# Mutations in an antibody against a Crocosphaera phytochrome domain

The target is the phytochrome chromophore attachment site domain-containing protein from Crocosphaera, or possibly one domain of it.

Target sequence: MGRFAELIQQNNNSKKLMQFAIKELQQVLKVDRVAIYRFASDWSGKFIIESVAANWPKLVGTELSQVKDSAIQETQGGRYLRRESLQVNDIYQTQENDLPLSLLEQSQTKAYLLVPIFNGEKLWGLLGIFQNDRPRQW

Starting antibody Fv, heavy and light variable domains: VH: QVQLQQSGDDLVKPGASVKLSCKASGYTFTIHQMDWIKQRPGQGLEWIGRINPFNGAAYYNEIFKGKATLTVDISSSTAYIQLSSLSSEDSAVYFCAREDRKLNELAYWGQGTSVTVSS VL: DIQMTQSPASLSASVGETVTITCRTSGDIENYLAWYQQKQGKSPQLLVYNANKLVDGVPSRFSGSGSVTQYTLKISSLQPEDFGNYYCQHLSSHAYTFGGGTKVEIK

Structure prediction before any mutation:
């Protein structure tokens, strides 16, 4: 994760490497989307890189990429500052959605997993893993 | 309340094409996929394919590739299926259906459109 | 691709009897299985989802059970309105697959 965060911070060549890596992860995990979420200084965030199956809505390059007023923003990094992950097996059966429900519905997501990405000791962003066709046990 | 209103029944000749419609109301059209199902007289249900209105991407059951084409018109909240090179085996009732996101199953069905291919 | 085998293809029963319809799958479908009822000239209606959960408003004489590769719909104390066709159905990653159907007729 630290080495991954370093690659994310580098120039366009690093973006090509990250795009390849998340595509491989998507194929290995057999999921509908893998995406990188970058925190801003106010703990809002933006999806900056994704690999998504063609039949599902894109986040990157659309208005859906910018996320504000999330539970993560309210808690200023929340569980992810403690290096904890969040597993949501079904967006309608959980008490803990860290992404806005409106975003999850518009991206047609049914289940997701968020894993923190650190650069050294600093929380840099999240790795998002999403299932859209049905709920999923992570 | 979710409603799916399908176009009226058609009598068509072999070799022709037909385009059937399914007008959706009561929900945001672009955030739910639409499925199409075929049922020949006295036969079971066959899934044809599904289309995502968000981007027009469609998946097809392999046996319907080349036979069926799924499209949407977002401005009218309408899904379409076009059936080409019609033969007697295409005589059937065609349903549109949408899943309930919480149940994750096809809970909303149109009334069906009967297509009859006559020589 | 998951193959679905539904049995029997038809059955005859009297009002008040209990009937059982079976759906077998070629691989583990993790209880992502639905049951539908279709009456003559009507659209299919969802009865059961997640193998064993009853849709609101469906009479309690219907029940689903099973796991992994074998699933069952049970209709206890059959009523006149229960005669018709029944289908199991599974959603894989991108496709619905229906069982061949079971016609339930009055004896």
């Amino acid at each position: 994760m630290g080495r991954f965060a370093e690659l994310i911070q580098q120039n366009n060549n690093s973006k090509k490497l990250m795009q390849f890596a998340i595509k491989e992860l998507q194929q290995v995990l057999k999921v509908d989307r893998v995406a990188i979420y970058r925190f801003a200084s106010d703990w809002s965030g933006k999806f900056i890189i994704e690999s998504v199956a063609a039949n599902w809505p894109k986040l990157v390059g659309t208005e859906l990429s910018q996320v504000k007023d999330s539970a993560i923003q309210e808690t200023q990094g929340g569980r992810y500052l403690r290096r904890e992950s969040l597993q949501v097996n079904d967006i309608y059966q959980t008490q803990e959605n860290d992404l806005p429900l409106s975003l999850l519905e518009q991206s047609q997501t049914k289940a997701y997993l968020l894993v923190p990405i650190f650069n050294g000791e600093k929380l840099w962003g999240l790795l998002g893993i999403f299932q859209n066709d049905r709920p999923r046990q992570w | 309340q979710v409603q799916l209103q399908q176009s009226g029944d058609d009598l068509v000749k072999p070799g022709a094409s037909v385009k059937l419609s399914c007008k959706a109301s009561g929900y945001t059209f672009t955030i739910h996929q639409m499925d199409w199902i075929k049922q020949r007289p006295g036969q079971g249900l066959e899934w044809i394919g599904r289309i995502n209105p968000f981007n027009g991407a469609a998946y097809y059951n392999e046996i319907f590739k080349g036979k069926a084409t799924l499209t949407v018109d977002i401005s009218s909240s309408t899904a379409y299926i076009q059936l080409s090179s019609l033969s007697s085996e295409d005589s059937a009732v065609y349903f549109c259906a949408r899943e309930d996101r919480k149940l994750n199953e096809l809970a909303y069905w149109g009334q069906g459109t009967s297509v009859t291919v006559s020589s | 691709d998951i193959q679905m085998t539904q049995s029997p293809a038809s059955l005859s029963a009297s009002v008040g009897e209990t009937v059982t319809i079976t759906c077998r799958t070629s691989g583990d479908i993790e209880n992502y299985l639905a049951w539908y009822q279709q009456k003559q000239g009507k659209s299919p209606q969802l009865l059961v989802y997640n193998a064993n959960k009853l849709v609101d408003g469906v009479p309690s004489r219907f029940s689903g059970s099973g796991s992994v590769t074998q699933y069952t719909l049970k209709i206890s104390s059959l009523q006149p309105e229960d005669f018709g066709n029944y289908y199991c159905q599974h959603l894989s990653s991108h496709a619905y697959t229906f069982g061949g159907g079971t016609k339930v007729e009055i004896k």

Every structure and binding outcome described here was computed, not measured in a laboratory. Residues are numbered sequentially along each chain shown.

## Trial 1: heavy-chain Phe54→Leu / light-chain Glu30→Leu

In the starting design, the first parent, heavy-chain Phe54 in CDR-H2 lay against the target's Pro57. Light-chain Glu30 in CDR-L1 had no steady contact with the target. Trial 1 replaced both with leucine.

Predicted binding was much weaker, so the parent stayed. The model no longer gave a reliable placement for either leucine. Leucine is hydrophobic, as phenylalanine is, so lost greasiness alone does not explain the result, and the two mutations were not separated.

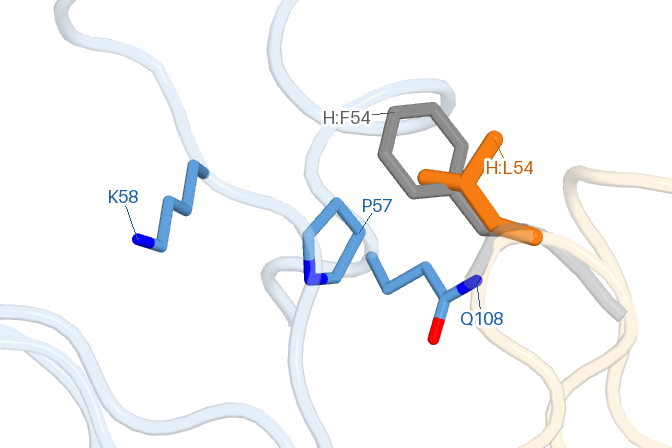
Close-up of heavy-chain Phe54→Leu near the target's Pro57, Lys58 and Gln108, with the old side chain gray, the new one orange and the target's residues blue. Throughout, dashed lines are the polar contacts of just the one model drawn; the text goes by what most predictions agree on, which may be fewer bonds.

## Trial 2: heavy-chain Ile31→Arg / Arg101→Gln

Heavy-chain Ile31 in CDR-H1 rested on the target's Gln106. In CDR-H3, heavy-chain Arg101 hydrogen-bonded to the target's Tyr92 and packed against it.

The pair was predicted to weaken binding, and the parent was kept. Both new residues held their predecessors' contacts, but light-chain Leu91 lost a backbone hydrogen bond to the target's Arg134. Glutamine is polar but uncharged, so the missing positive charge at position 101 may have contributed.

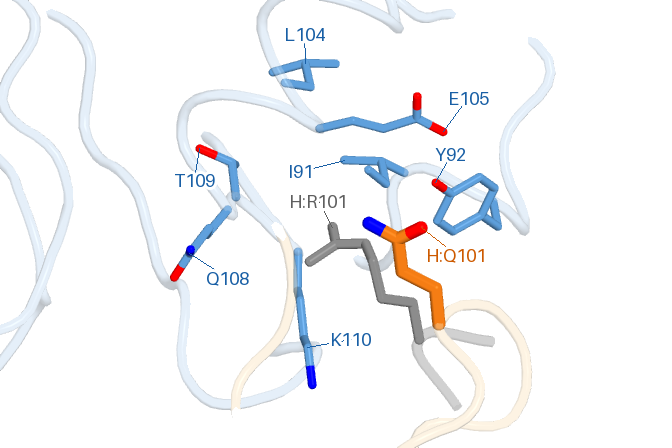
Close-up of heavy-chain Arg101→Gln, with the target's Tyr92, Glu105, Gln108 and Lys110 among the residues drawn.

## Trial 3: heavy-chain Ala57→Tyr

Heavy-chain Ala57 in CDR-H2 made a small contact with the target's Asn55. This trial put a tyrosine there and changed nothing else.

Predicted binding was improved, and the mutant became the parent. Tyr57 reached both Ala54 and Asn55 of the target, although neighboring heavy-chain Tyr59 lost its packing on Asn55. The likely benefit is size: a broad aromatic ring can cover more surface than alanine's single methyl group.

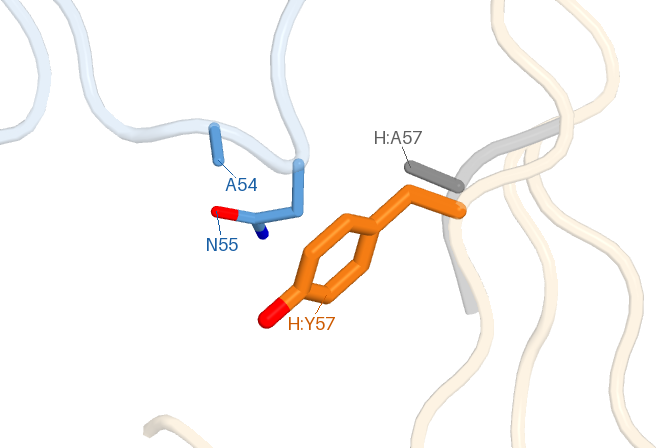
Close-up of heavy-chain Ala57→Tyr beside the target's Ala54 and Asn55.

## Trial 4: heavy-chain Ile31→Leu / Asn52→Leu

In the new parent, heavy-chain Ile31 only grazed the target's Glu105, Gln106 and Gln108. Heavy-chain Asn52 in CDR-H2 did more, with its side chain hydrogen-bonded to the target's Asn55 backbone and to Gln108.

Predicted binding was far weaker, and the parent remained in place. Leu31 settled on Gln106, while Leu52 packed against Asn55 and Trp56 but made neither hydrogen bond. Leucine's side chain cannot form such bonds, so their loss probably mattered, even though heavy-chain Phe54 gained contacts with Trp56 and Gln108.

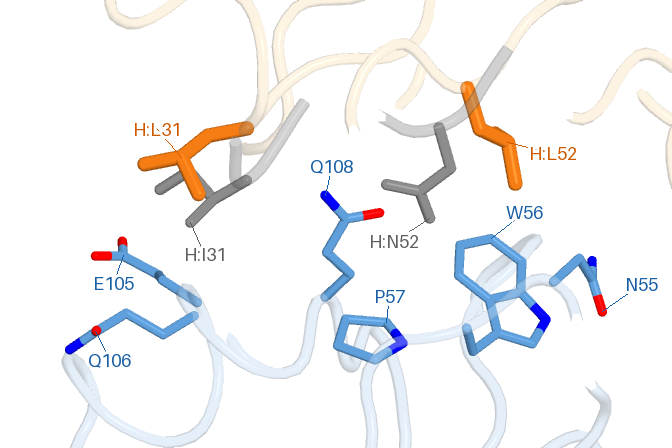
Close-up of heavy-chain Ile31→Leu and Asn52→Leu, with the target's Asn55, Trp56, Gln106 and Gln108 among the residues drawn.

## Trial 5: heavy-chain Tyr57→Gly / light-chain Tyr32→Gln

Heavy-chain Tyr57 covered the target's Ala54 and Asn55. Across the interface, light-chain Tyr32 in CDR-L1 lay against the target's Arg134.

This double mutation was predicted to diminish binding greatly, and it was not carried forward. Gly57 left only a glancing contact with Asn55. Gln32 still touched Arg134 and added a hydrogen bond to the backbone of Pro135, while heavy-chain Tyr59 regained its contacts with Asn55. The lost bulk at position 57 is a plausible cause, though the pair does not prove it.

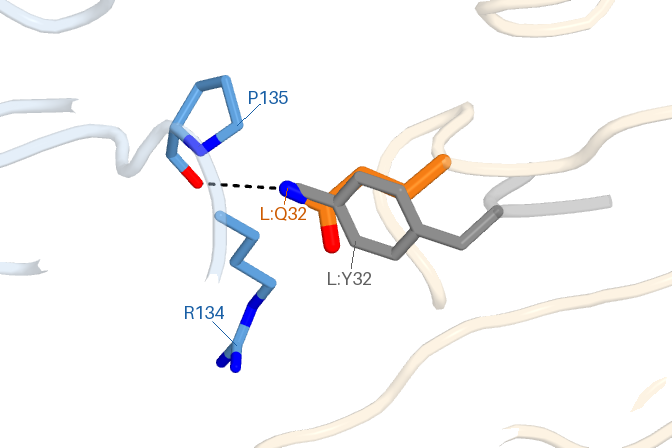
Close-up of light-chain Tyr32→Gln beside the target's Arg134 and Pro135.

## Trial 6: heavy-chain Phe54→Val / light-chain Tyr32→Asp

Heavy-chain Phe54 still packed against the target's Pro57, and light-chain Tyr32 against Arg134. The replacements were a smaller hydrophobic residue and an acidic one.

Predicted binding was stronger, and this design became the parent. Val54 kept the contact with Pro57, and Asp32 formed a salt bridge with Arg134. Heavy-chain Tyr59 regained a hydrogen bond and packing with the target's Asn55, and heavy-chain Asn104 gained a backbone hydrogen bond to Arg134. Both substitutions suit their surroundings chemically, but the gain cannot be assigned to either.

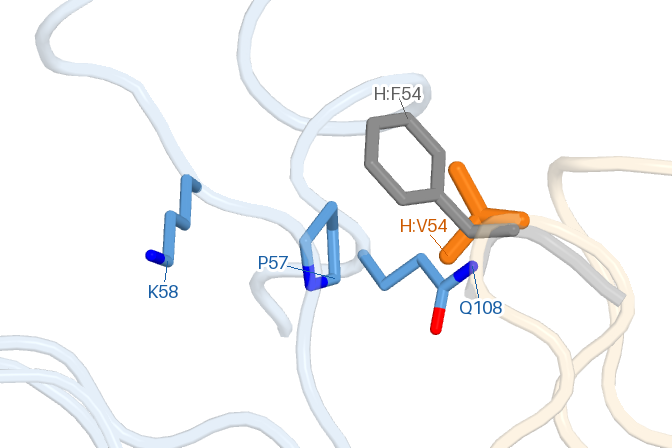
Close-up of heavy-chain Phe54→Val near the target's Pro57, Lys58 and Gln108.

## Trial 7: heavy-chain Ile31→Pro / Tyr57→Arg

Here heavy-chain Ile31 packed on the target's Gln106, and heavy-chain Tyr57 again covered Ala54 and Asn55.

The predicted loss of binding was large, leaving the parent unchanged. Arg57 touched the same two target residues as tyrosine had. Pro31 made a backbone hydrogen bond to Gln108, but the one from heavy-chain Thr30 disappeared. Proline's rigidity may have disturbed the loop; the contacts alone do not settle the matter.

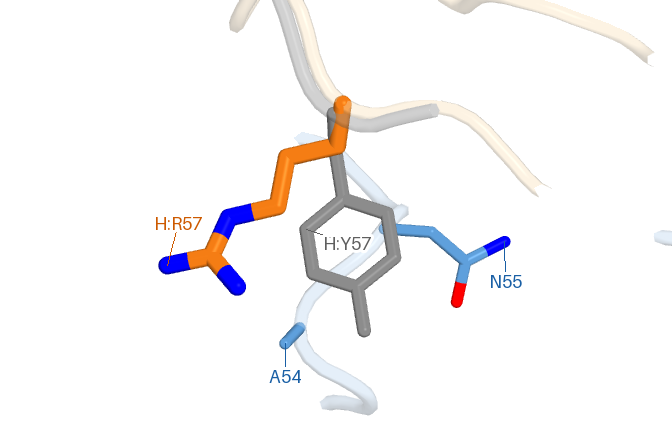
Close-up of heavy-chain Tyr57→Arg beside the target's Ala54 and Asn55.

## Trial 8: heavy-chain Tyr59→Asn / Glu99→Tyr

Heavy-chain Tyr59 in CDR-H2 hydrogen-bonded to the target's Asn55 and packed against it. In CDR-H3, heavy-chain Glu99 formed salt bridges with the target's Lys110 and Arg134.

Predicted binding was sharply reduced, and the parent held. Asn59 scarcely met Asn55. Tyr99 hydrogen-bonded to Arg134 and to the backbone of Asp133, but could not replace the salt bridges, and heavy-chain Arg101 moved off Tyr92. Losing a negative charge that faced two positive residues is a likely part of the problem.

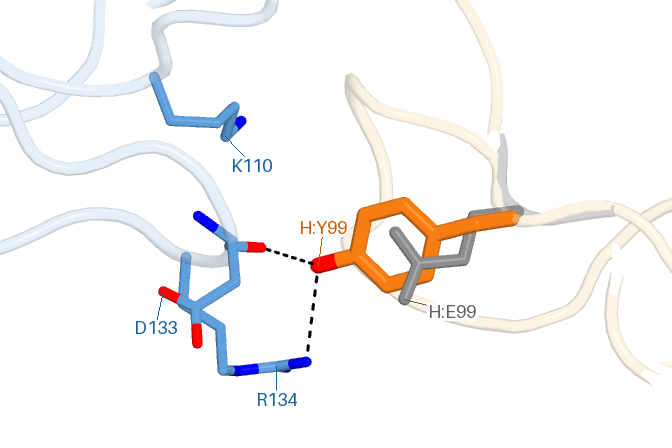
Close-up of heavy-chain Glu99→Tyr near the target's Lys110, Asp133 and Arg134.

## Trial 9: light-chain Asp32→Tyr / Tyr96→Thr

Light-chain Asp32, introduced in Trial 6, held its salt bridge with the target's Arg134. Light-chain Tyr96 in CDR-L3 had no steady contact. This trial restored the original tyrosine at 32 and placed threonine at 96.

The pair was predicted to boost binding, and it was carried forward. Tyr32 packed against Arg134, while Thr96 remained without a steady contact. Heavy-chain Arg101 gained packing on Gln108, but heavy-chain Tyr59 lost its contacts with Asn55. This mixed balance does not explain the improvement.

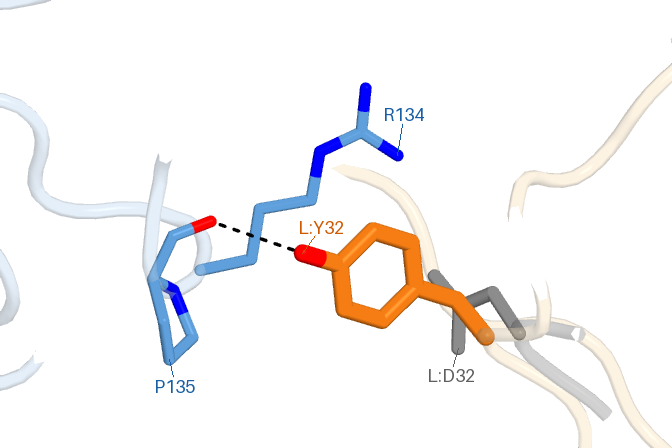
Close-up of light-chain Asp32→Tyr beside the target's Arg134 and Pro135.

## Trial 10: heavy-chain Asn52→Ser / Tyr57→Trp

Heavy-chain Asn52 still hydrogen-bonded to the target's Asn55 backbone and Gln108, with heavy-chain Tyr57 lying over Ala54 and Asn55.

Predicted binding was much reduced, so the parent was retained. Ser52 kept the bond to the Asn55 backbone but not the one to Gln108. Trp57 covered the same residues as tyrosine. Serine's shorter side chain may therefore have cost a useful contact, though tryptophan's effect was not isolated.

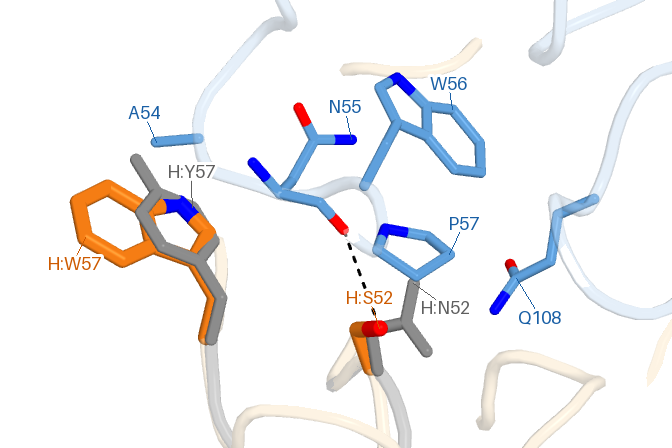
Close-up of heavy-chain Asn52→Ser and Tyr57→Trp, with the target's Ala54, Asn55, Trp56 and Gln108 among the residues drawn.

## Trial 11: heavy-chain Arg101→Leu / light-chain Tyr32→Arg

By now heavy-chain Arg101 hydrogen-bonded to the target's Tyr92 and the backbone of Thr109, and packed on Tyr92, Gln108 and Lys110. Light-chain Tyr32 rested against Arg134.

The mutations were predicted to weaken binding severely, and neither was kept. Leu101 retained only the packing on Tyr92. Arg32 still touched Arg134, but brought one positive charge close to another. Lost polar contacts and charge repulsion are both reasonable suspects.

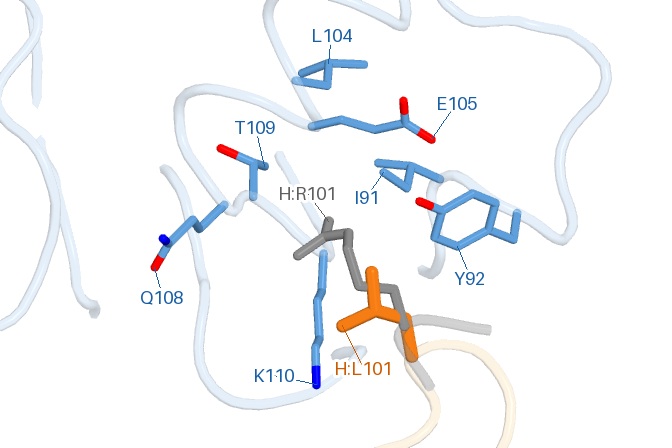
Close-up of heavy-chain Arg101→Leu, with the target's Tyr92, Gln108, Thr109 and Lys110 among the residues drawn.

## Trial 12: heavy-chain Val54→Lys / Asn104→Gly

Heavy-chain Val54 packed against the target's Pro57. Heavy-chain Asn104 in CDR-H3 hydrogen-bonded to Lys110 and lay against Lys110 and Pro135.

Predicted binding was far weaker, and the parent stood. Neither new residue could be placed reliably at the interface. Lysine's charge is a poor match for a hydrophobic contact, and glycine has no side chain to replace asparagine's; either could have contributed.

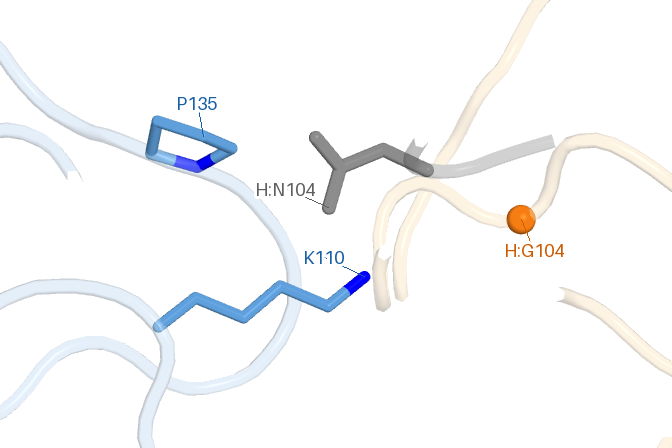
Close-up of heavy-chain Asn104→Gly, laid onto the parent's pose, near the target's Lys110 and Pro135.

## Trial 13: heavy-chain Val54→Asn / Lys102→Tyr

Heavy-chain Val54 was again exchanged, this time for a polar, uncharged residue. Its partner in the trial, heavy-chain Lys102 in CDR-H3, packed on the target's Tyr92.

The combination was predicted to diminish binding by a wide margin, and the parent was unchanged. Once more, the model offered no dependable position for the new side chains. Asparagine's polarity may suit Pro57 poorly, but the effect of Tyr102 cannot be separated.

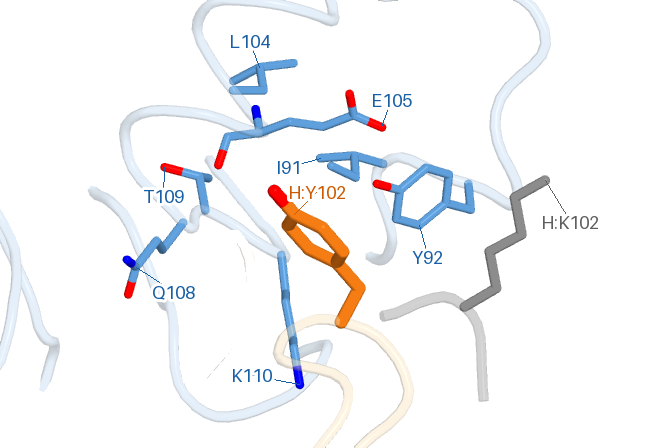
Close-up of heavy-chain Lys102→Tyr, laid onto the parent's pose, with the target's Tyr92 and Glu105 among the residues drawn.

## Trial 14: heavy-chain Arg101→Lys

Heavy-chain Arg101 still had its hydrogen bonds to the target's Tyr92 and Thr109 backbone, plus packing on Tyr92, Gln108 and Lys110. Lysine replaced it alone.

Predicted binding was essentially unchanged, so the parent kept its arginine. Lys101 packed on Tyr92 and formed a salt bridge with Glu105. Preserving the positive charge probably helped offset the lost arginine contacts.

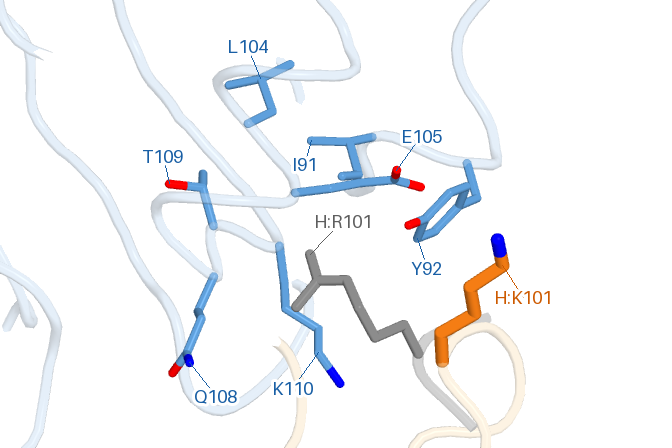
Close-up of heavy-chain Arg101→Lys, with the target's Tyr92, Glu105, Gln108 and Lys110 among the residues drawn.

## Trial 15: heavy-chain Arg101→Lys / light-chain Leu91→Lys

The same heavy-chain mutation returned with a partner. Light-chain Leu91 in CDR-L3 had no steady contact with the target in this parent.

Together they were predicted to strengthen binding, and the double mutant became the parent. Lys101 again met Tyr92 and Glu105, adding a backbone hydrogen bond to Lys110. Lys91 made a backbone hydrogen bond to Arg134, despite the like charges nearby. Because Arg101→Lys alone had made little difference, the gain seems to depend on Leu91→Lys, alone or in combination; why lysine helps remains unclear.

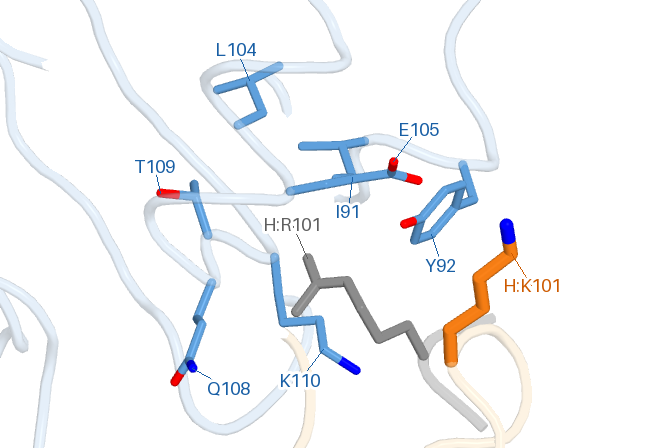
Close-up of heavy-chain Arg101→Lys from the double mutant, with the target's Tyr92, Glu105 and Lys110 among the residues drawn.

## Trial 16: heavy-chain Asn104→Leu / light-chain Ser93→Arg

Heavy-chain Asn104 hydrogen-bonded to the target's Lys110 and packed on Pro135. Light-chain Ser93 in CDR-L3 lay against Asp133.

Predicted binding was weaker, and the parent was kept. Leu104 packed on Lys110 and Pro135 but lost the hydrogen bond, which may have mattered. Arg93 formed salt bridges with the target's Asp32 and Asp133, yet these did not bring an overall gain.

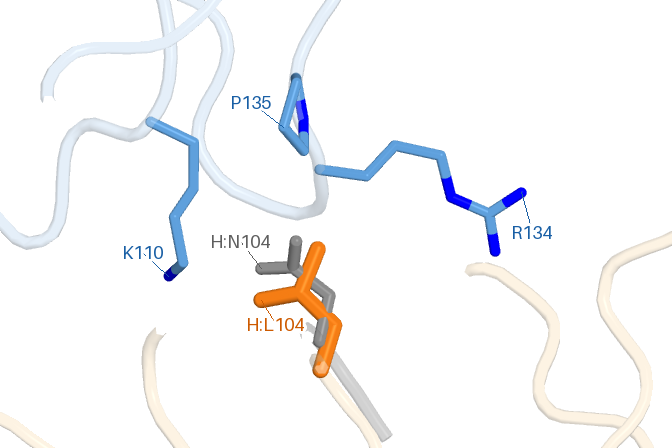
Close-up of heavy-chain Asn104→Leu near the target's Lys110, Arg134 and Pro135.

## The final design

The best design was the double mutant from Trial 15. Relative to the start, it carries heavy-chain Phe54→Val / Ala57→Tyr / Arg101→Lys and light-chain Leu91→Lys / Tyr96→Thr. Its predicted binding is much stronger than that of the starting design.

Final sequence: VH: QVQLQQSGDDLVKPGASVKLSCKASGYTFTIHQMDWIKQRPGQGLEWIGRINPVNGYAYYNEIFKGKATLTVDISSSTAYIQLSSLSSEDSAVYFCAREDKKLNELAYWGQGTSVTVSS VL: DIQMTQSPASLSASVGETVTITCRTSGDIENYLAWYQQKQGKSPQLLVYNANKLVDGVPSRFSGSGSVTQYTLKISSLQPEDFGNYYCQHKSSHATTFGGGTKVEIK

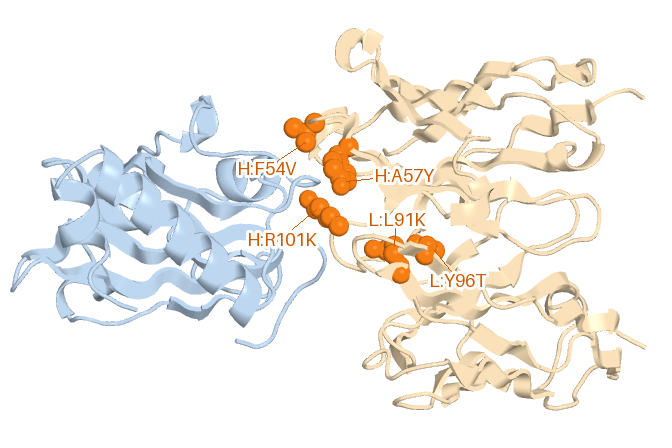
The whole final complex, with the target pale blue, the binder pale orange and the side chains that differ from the start shown as orange spheres.

## What this target wants from a binder

The predictions favor a CDR-H2 that combines polar and hydrophobic contacts. Asparagine at heavy-chain 52 suits the target's Asn55 backbone and Gln108; leucine and serine both appeared in much weaker pairs. At 57, tyrosine has the clearest support, since it improved on alanine by itself. Glycine, arginine and tryptophan there all came in losing pairs. Valine at 54 is compatible with Pro57, whereas leucine, lysine and asparagine featured in poor combinations.

In CDR-H3, a positive side chain at 101 is favored near Tyr92 and Glu105: lysine matched arginine, while glutamine and leucine accompanied losses. Glutamate at 99 suits Lys110, and asparagine at 104 can hydrogen-bond to that same lysine. Replacing either is risky, although those tests were paired.

On the light chain, tyrosine at 32 works against Arg134. Aspartate was also tolerated, but arginine risks repulsion. Lysine at 91 is favored in the final setting, so nearby like charges are not always prohibitive. The safest course is to preserve the Asn52 contacts, the broad Tyr57 surface and the positive charge at 101, and to test uncertain mutations singly.